# A two-helix minibinder on a bacterial Pleckstrin homology domain

The starting design is a 74-residue minibinder that lays two helices against a bacterial Pleckstrin homology domain-containing protein from Branchiibius. All structures here are modeled, so every effect on binding is a prediction rather than a measurement.

Target sequence: MPEVTVADDELHVALNHREHLLTLTSTFEVPLSAVADARVFEEGQPLPWWRVGTHFPGVFRAGRFRGDGLRYFIFHRSGRPAIDITLTDERFDRLIIDAADPEALVQQLQP

Starting design: DEKEERRRFYEILIKIKKEFNKEMNKLQDLLERLFRQGKISPKEYKELRKLIFKIQFEFFKYMMEFWDYINLDD

Predicted structure:
Amino acid sequence: MPEVTVADDELHVALNHREHLLTLTSTFEVPLSAVADARVFEEGQPLPWWRVGTHFPGVFRAGRFRGDGLRYFIFHRSGRPAIDITLTDERFDRLIIDAADPEALVQQLQP
Amino acid sequence: DEKEERRRFYEILIKIKKEFNKEMNKLQDLLERLFRQGKISPKEYKELRKLIFKIQFEFFKYMMEFWDYINLDD
Repeated sequence: MPEVTVADDELHVALNHREHLLTLTSTFEVPLSAVADARVFEEGQPLPWWRVGTHFPGVFRAGRFRGDGLRYFIFHRSGRPAIDITLTDERFDRLIIDAADPEALVQQLQP
Repeated sequence: DEKEERRRFYEILIKIKKEFNKEMNKLQDLLERLFRQGKISPKEYKELRKLIFKIQFEFFKYMMEFWDYINLDD
């Protein structure tokens, strides 16, 4: 799974070669000031349809997705713990990414 | 030398995945358009969508087999 870290007033999303292949997306960063909301991802909410990357309905989403005028980066296997991040004025409007401890990440992203 | 050859194969995999993704998007967009226009039945739509995902799954299996061969993350 991608490595999500907070450092130097930025949120870093690091992807290895396998994850780059699955998502067709390179490692990226956003400023912490762009984070409008961060919460633990709630399983069962509707998620958008695939545009770039890998999508197996009900199982796995990895890549860039679009729905309701929003741009998503998703790396999520159904049922695994994940963080759900809302951004403003960035390449992506929302990030949904598996994480070993999403609660800890939510705390790091609180003002 | 061997590492450089694996990198070249990785670049080929990325290129193939990009082109595959592009063509699958075109196919999915066409399917959605035909369904909205009433030119295919809900049953035909469901069957064609299942076929698209089956093709994507088969591509994924072979792509990951080749990835396991070249594995640049070690």

At one end of the site, the binder's Tyr10, Leu13 and Trp67 meet a target helix carrying His17, Arg18, His20 and Leu21. In the middle, the binder's Phe60 rests against the target's Leu22, Thr54 and Phe56. At the other end, both binder helices reach a target loop containing Trp49, Trp50 and Arg51.

Each candidate makes a few substitutions in the binder and is compared with the working design, the best one so far.

## The target's tryptophan loop and helix

Q: What do Q28R and R49K do beside the tryptophans?

A: Predicted binding is reduced, so the starting design stays. The binder's Gln28 and Arg49 both lie against the target's Trp49. The new Arg28 shifts to the target's Trp50, while Lys49 finds no lasting partner. Leaving the Trp49 ring less covered may be the cost.

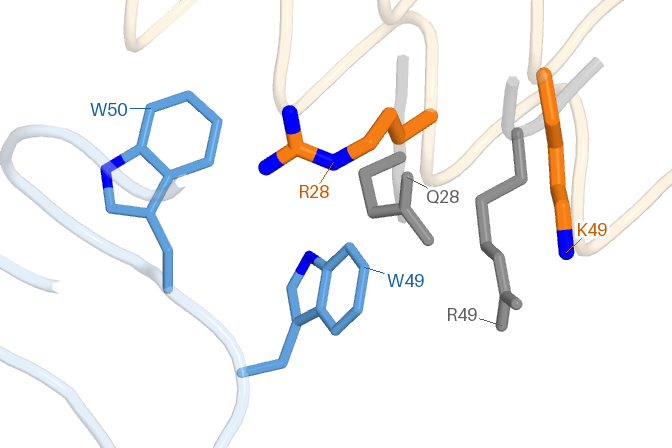
Q28R and R49K near the target's Trp49 and Trp50, with old side chains in gray, new ones in orange and target residues in blue. Here and below, any dashes link polar atoms that lie close in one sampled model; the description keeps to bonds found in a majority of the models.

Q: How do I14V, K17N and Q28D fare in the first helix?

A: This candidate is predicted to bind better and becomes the working design. Asn17 gives up the lysine's hydrogen bonds to the target's Gly53 and Thr54, and bonds to the backbone of its Leu21 instead. Asp28 stays against the target's Trp49 and adds a hydrogen bond to it, while the smaller Val14 touches only the target's His20. Short, well-placed polar groups may suit these spots, though the credit cannot be divided.

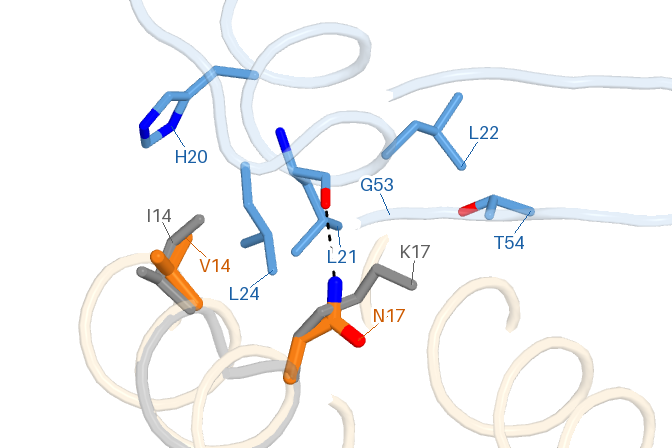
K17N and I14V with the target's His20, Leu21, Leu22, Leu24, Gly53 and Thr54.

## The binder's second helix and its neighbors

Q: What follows from L13P, N17D, F60S and M63L together?

A: Predicted binding is greatly reduced, and the working design stands. The model cannot place this binder reliably, so explanations are guesses. Proline tends to disrupt helices, aspartate cannot donate asparagine's hydrogen bond, and serine lacks the ring that spans the target's Leu22, Thr54 and Phe56.

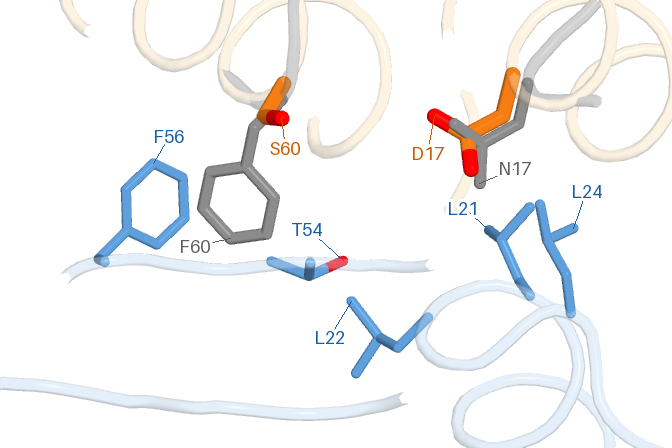
F60S and N17D, laid onto the earlier pose, with the target's Leu21, Leu22, Leu24, Thr54 and Phe56.

Q: What about two smaller side chains, F53L and W67Y?

A: Predicted binding is improved, and both are carried forward. Tyr67 keeps the tryptophan's contacts with the target's His17, Arg18 and Leu21 and adds a hydrogen bond to the Arg18 backbone. Leu53 loses the target's Phe56 but keeps its Pro57. A ring that both covers the helix and bonds to it is a plausible source of the gain.

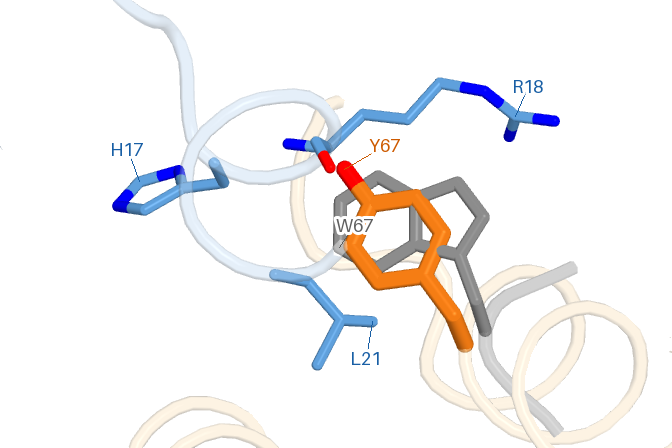
W67Y beside the target's His17, Arg18 and Leu21.

Q: How does the design respond to R49K, F60A and D68E?

A: It is predicted to bind much worse, and all three are dropped. Lys49 still meets the target's Trp49, and Glu68 preserves the salt bridge to the target's Arg18. Ala60, however, only grazes the target's Thr54, leaving the phenylalanine's hydrophobic patch uncovered. That is the likeliest cause, although the binder's Asp28 also lets go of Trp49.

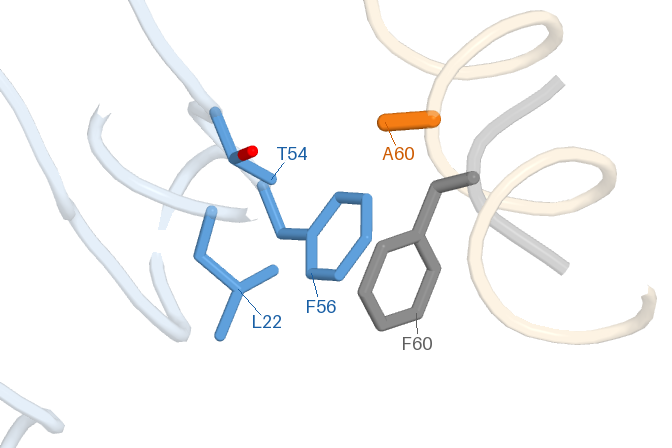
F60A opposite the target's Leu22, Thr54 and Phe56.

## The center of the first helix

Q: What happens with L13M, N21L and L53F?

A: Predicted binding is sharply reduced, so none is kept. No dependable complex emerges to explain why. In the working design, Asn21 sits between the target's Leu24 and Trp50 and hydrogen-bonds to its Gly53 backbone. Leucine is similar in size but cannot make that bond, which may matter.

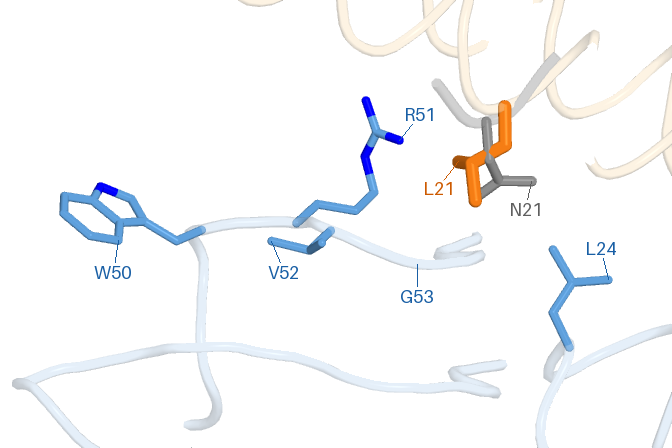
N21L with the target's Leu24, Trp50, Arg51, Val52 and Gly53.

Q: And the pair N17E and D68N?

A: This candidate is predicted to bind far worse and is set aside. Its placement is uncertain, but chemistry suggests possible losses. Glutamate cannot donate a hydrogen bond to the target's Leu21 backbone, and neutral asparagine cannot form a salt bridge with the target's Arg18.

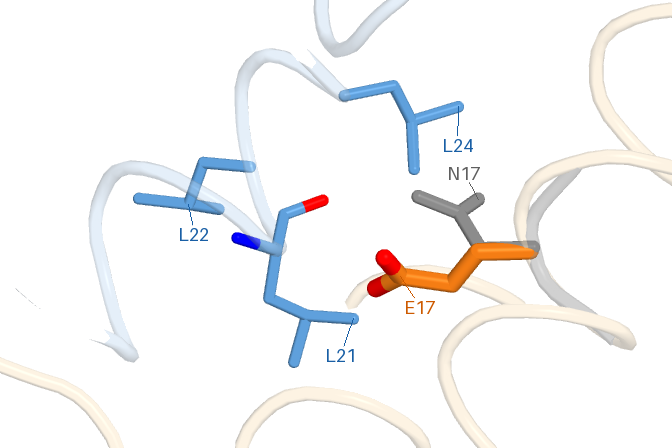
N17E, laid onto the earlier pose, near the target's Leu21, Leu22 and Leu24.

## The target's histidines and the far edge of the site

Q: What is the effect of Y10F with F60L?

A: Predicted binding is greatly reduced, and the working design is retained. Phe10 still touches the target's His17 and Leu21, but without a hydroxyl it loses the hydrogen bonds to the His17 backbone and His20. Leu60 reaches the target's Phe56 but no longer its Leu22 or Thr54. Either conservative-looking substitution could be responsible.

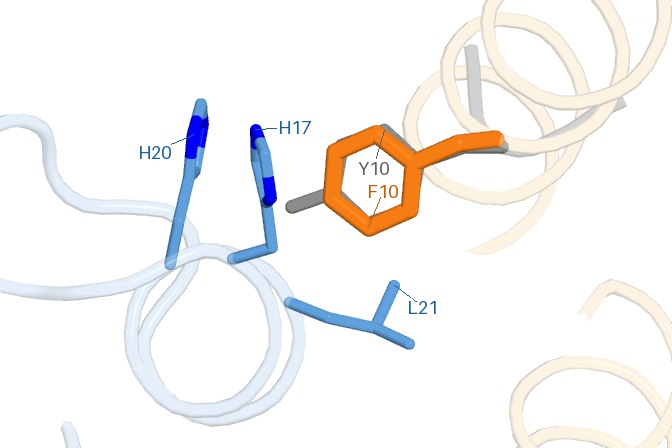
Y10F with the target's His17, His20 and Leu21.

Q: How do Y10Q, N25Y, D28E and D68E work out?

A: The candidate is predicted to bind much worse and goes no further. With no trustworthy arrangement, the cause stays open. Gln10 removes the ring beside the target's histidines, Tyr25 puts a bulky group where asparagine bonded to the target's Arg51, and both glutamates lengthen acids that already reached their partners.

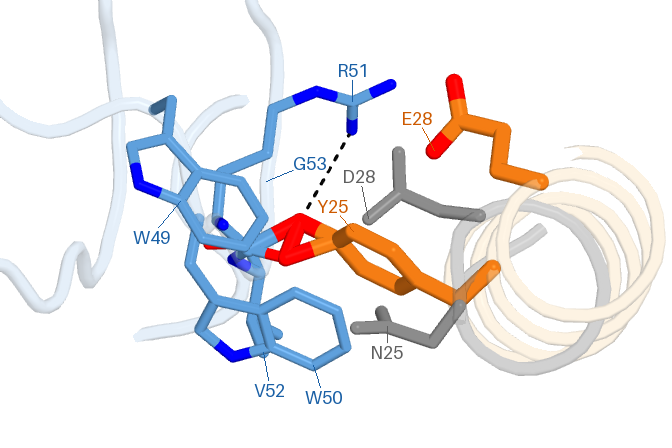
N25Y and D28E along the target's Trp49, Trp50, Arg51, Val52 and Gly53.

Q: What comes of Y10R and D73L?

A: Predicted binding is heavily reduced, so both are discarded. Arg10 lies against the target's His17 but lacks the tyrosine's hydrogen bonds and its contact with the target's Leu21. In the binder's tail, Leu73 loses the aspartate's bond to His17, and Leu72 also drifts away. This end of the interface seems to loosen.

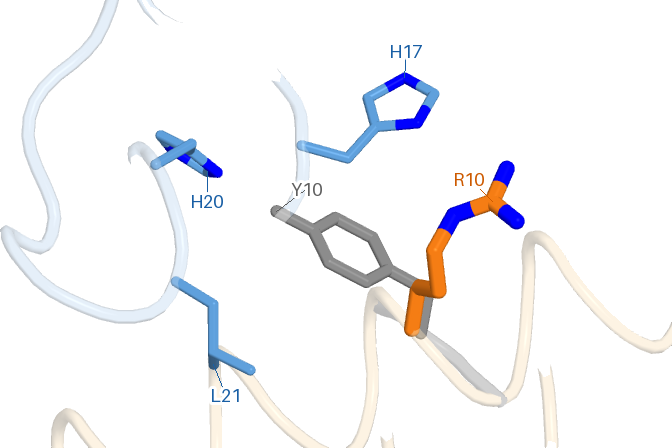
Y10R beside the target's His17, His20 and Leu21.

Q: What if tyrosines arrive through L13Y, D29Y and R49Y?

A: The result is predicted to bind far worse, and nothing is carried over. The model settles on no clear binding position. Tyr29 cannot keep the salt bridge to the target's Arg51, and the other rings might crowd the target's Leu21 and Trp49, but that is conjecture.

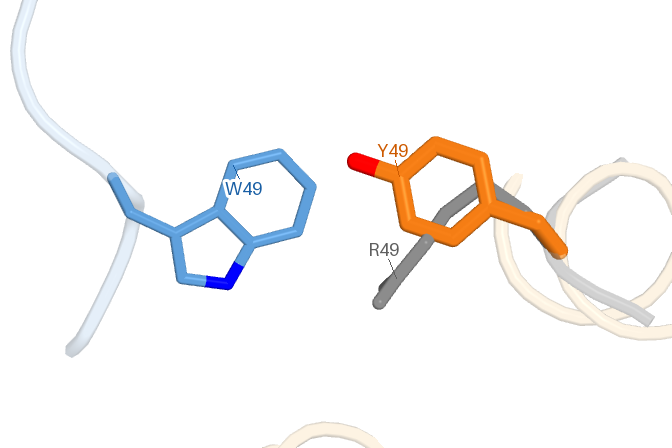
R49Y, laid onto the earlier pose, next to the target's Trp49.

## Around the target's Trp50 and Gly53

Q: How do N21V and Q56H change things?

A: Predicted binding is greatly reduced, leaving the working design in place. Val21 touches the target's Leu24, Trp50 and Val52 but cannot bond to its Gly53 backbone. His56 takes up a bond to that backbone, giving up the glutamine's bond to the target's His55. The binder's Asn25 also loses its bond to the target's Arg51 side chain. The new contacts apparently do not compensate.

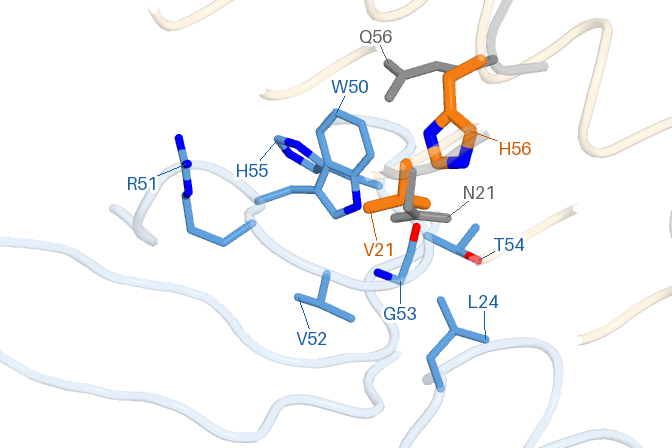
N21V and Q56H with the target's Leu24 and its stretch from Trp50 to His55.

Q: What about L13Y, N17Y and N21D?

A: This combination is predicted to bind much worse and is not adopted. The modeled complex is too uncertain for reading contacts. Both asparagines normally bond to the target's backbone, and a bulky ring and a negative charge are probably poor stand-ins for their small amides.

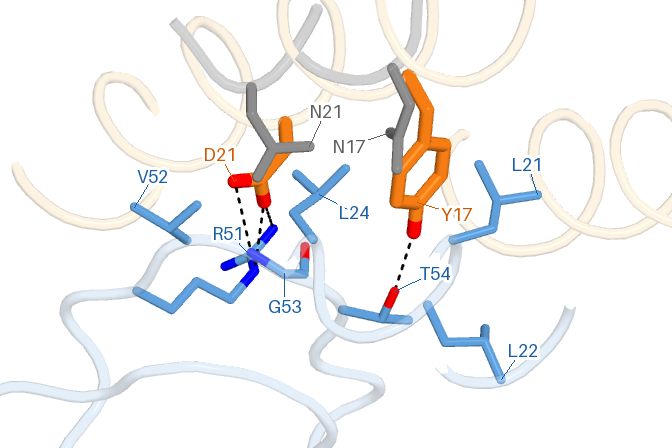
N21D and N17Y with the target's Leu21, Leu22, Leu24 and Arg51 through Thr54.

Q: Where do Y10R, K18S, N21Q and F57Y lead?

A: Predicted binding is reduced, so the working design continues. Gln21 keeps the bond to the target's Gly53 and adds one to its Trp50, while Tyr57 still meets the target's Phe56. But Ser18 scarcely reaches the target's Leu24, and Arg10, though bonded to the target's His17, loses its His20 and Leu21. Those losses may outweigh the gain.

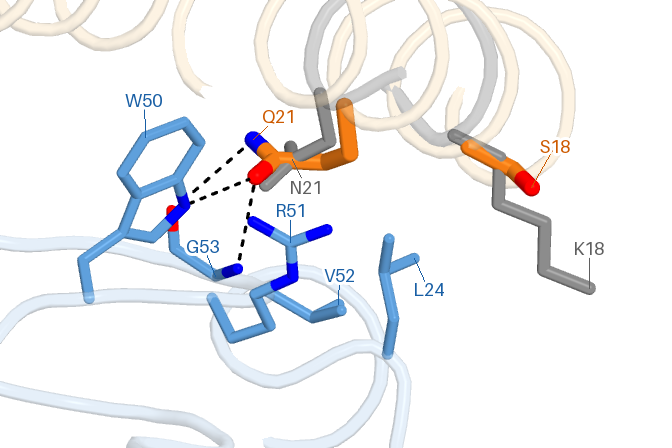
N21Q and K18S near the target's Leu24, Trp50, Arg51, Val52 and Gly53.

Q: What do R7M, F9K, N25I and Q56M do?

A: Predicted binding is improved, making this the working design. Ile25 and Met56 give up hydrogen bonds to the target's Arg51 and His55, respectively, and both sit against its Trp50. The binder's Asn21 gains bonds to Trp50 and the Arg51 backbone. Met7 settles against the target's His17, while Lys9 stays out of the interface. Hydrophobic cover around the tryptophan may help, but no substitution is isolated.

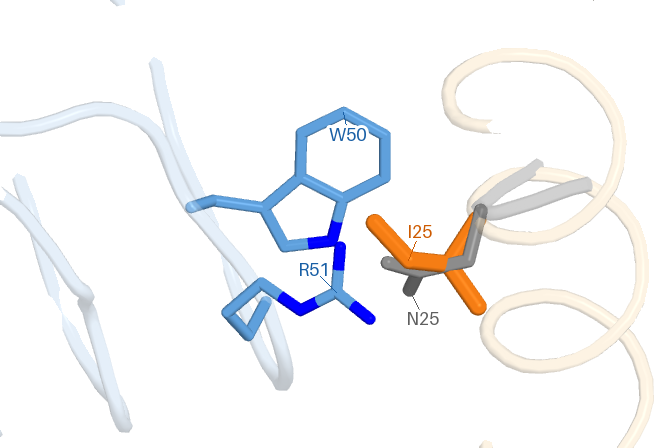
N25I against the target's Trp50 and Arg51.

## The chain ends and the aromatic contacts

Q: What is the effect of D1S and N71G?

A: Predicted binding is essentially unchanged, and the working design is kept. Neither position holds a lasting contact with the target, before or after. Small shifts elsewhere, including a new salt bridge from the binder's Asp73 to the target's Arg18, bring no clear advantage.

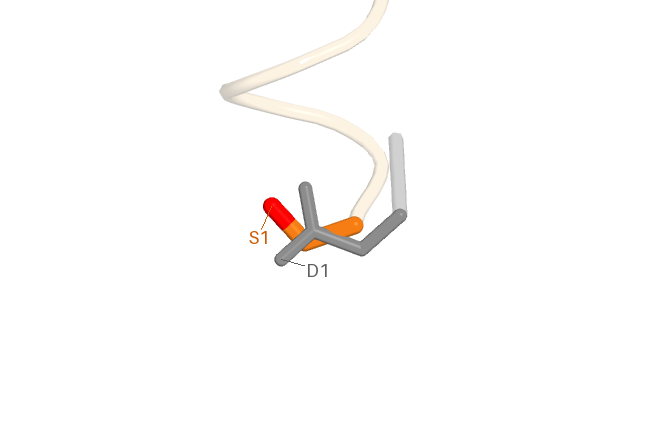
D1S, with no target residue close enough to be drawn.

Q: How does the binder fare with Y10L and F60G?

A: It is predicted to bind far worse, and both are rejected. The binder adopts a different pose, with Leu10 against the target's Arg18 and Leu21 instead of its histidines. Gly60 only brushes the target's Phe56, Pro57 and Val59. The shift suggests that one or both rings help position the binder.

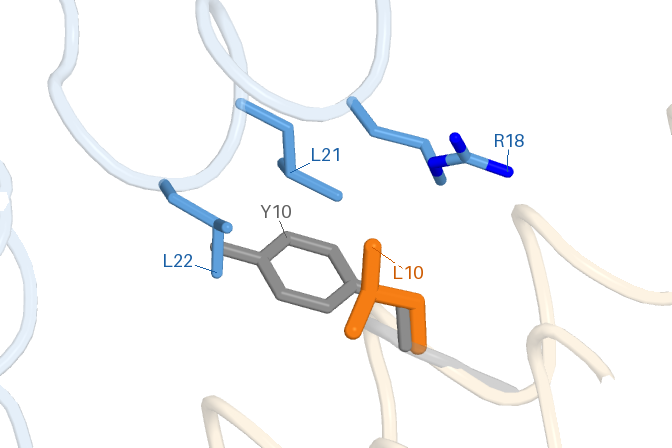
Y10L near the target's Arg18, Leu21 and Leu22, with the old binder laid onto the new pose.

## What this target wants

The best design carries R7M, F9K, I14V, K17N, N25I, Q28D, F53L, Q56M and W67Y. It is predicted to bind far better than the start, with a confidently modeled interface.

Final design: DEKEERMRKYEILVKINKEFNKEMIKLDDLLERLFRQGKISPKEYKELRKLILKIMFEFFKYMMEFYDYINLDD

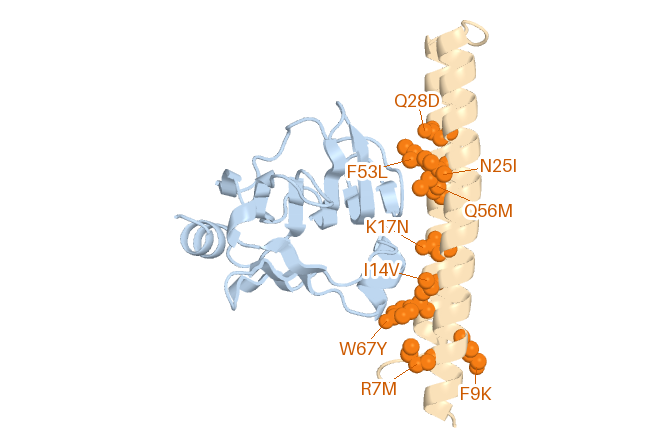
The final complex, with the target in pale blue, the binder in pale orange and side chains that differ from the start as orange spheres.

Because substitutions always come in groups, these preferences are inferences. The predictions favor aromatic rings at the binder's Tyr10, which bonds to the target's His17 and His20, at Phe60, which spans its Leu22, Thr54 and Phe56, and at Tyr67, which covers its Arg18 and Leu21. They also favor small neutral amides, the binder's Asn17 and Asn21, facing exposed target backbone.

Around the target's Trp50, the favored binder side chains are hydrophobic: Met24, Ile25 and Met56. Acids suit the edges, with the binder's Asp28, Asp29 and Asp68 meeting the target's Trp49, Arg51 and Arg18, respectively.

The predictions argue against shrinking the binder's Phe60, removing the hydroxyl or ring of Tyr10, disturbing Leu13, or replacing Asn17 and Asn21 with acidic, bulky or purely hydrophobic side chains.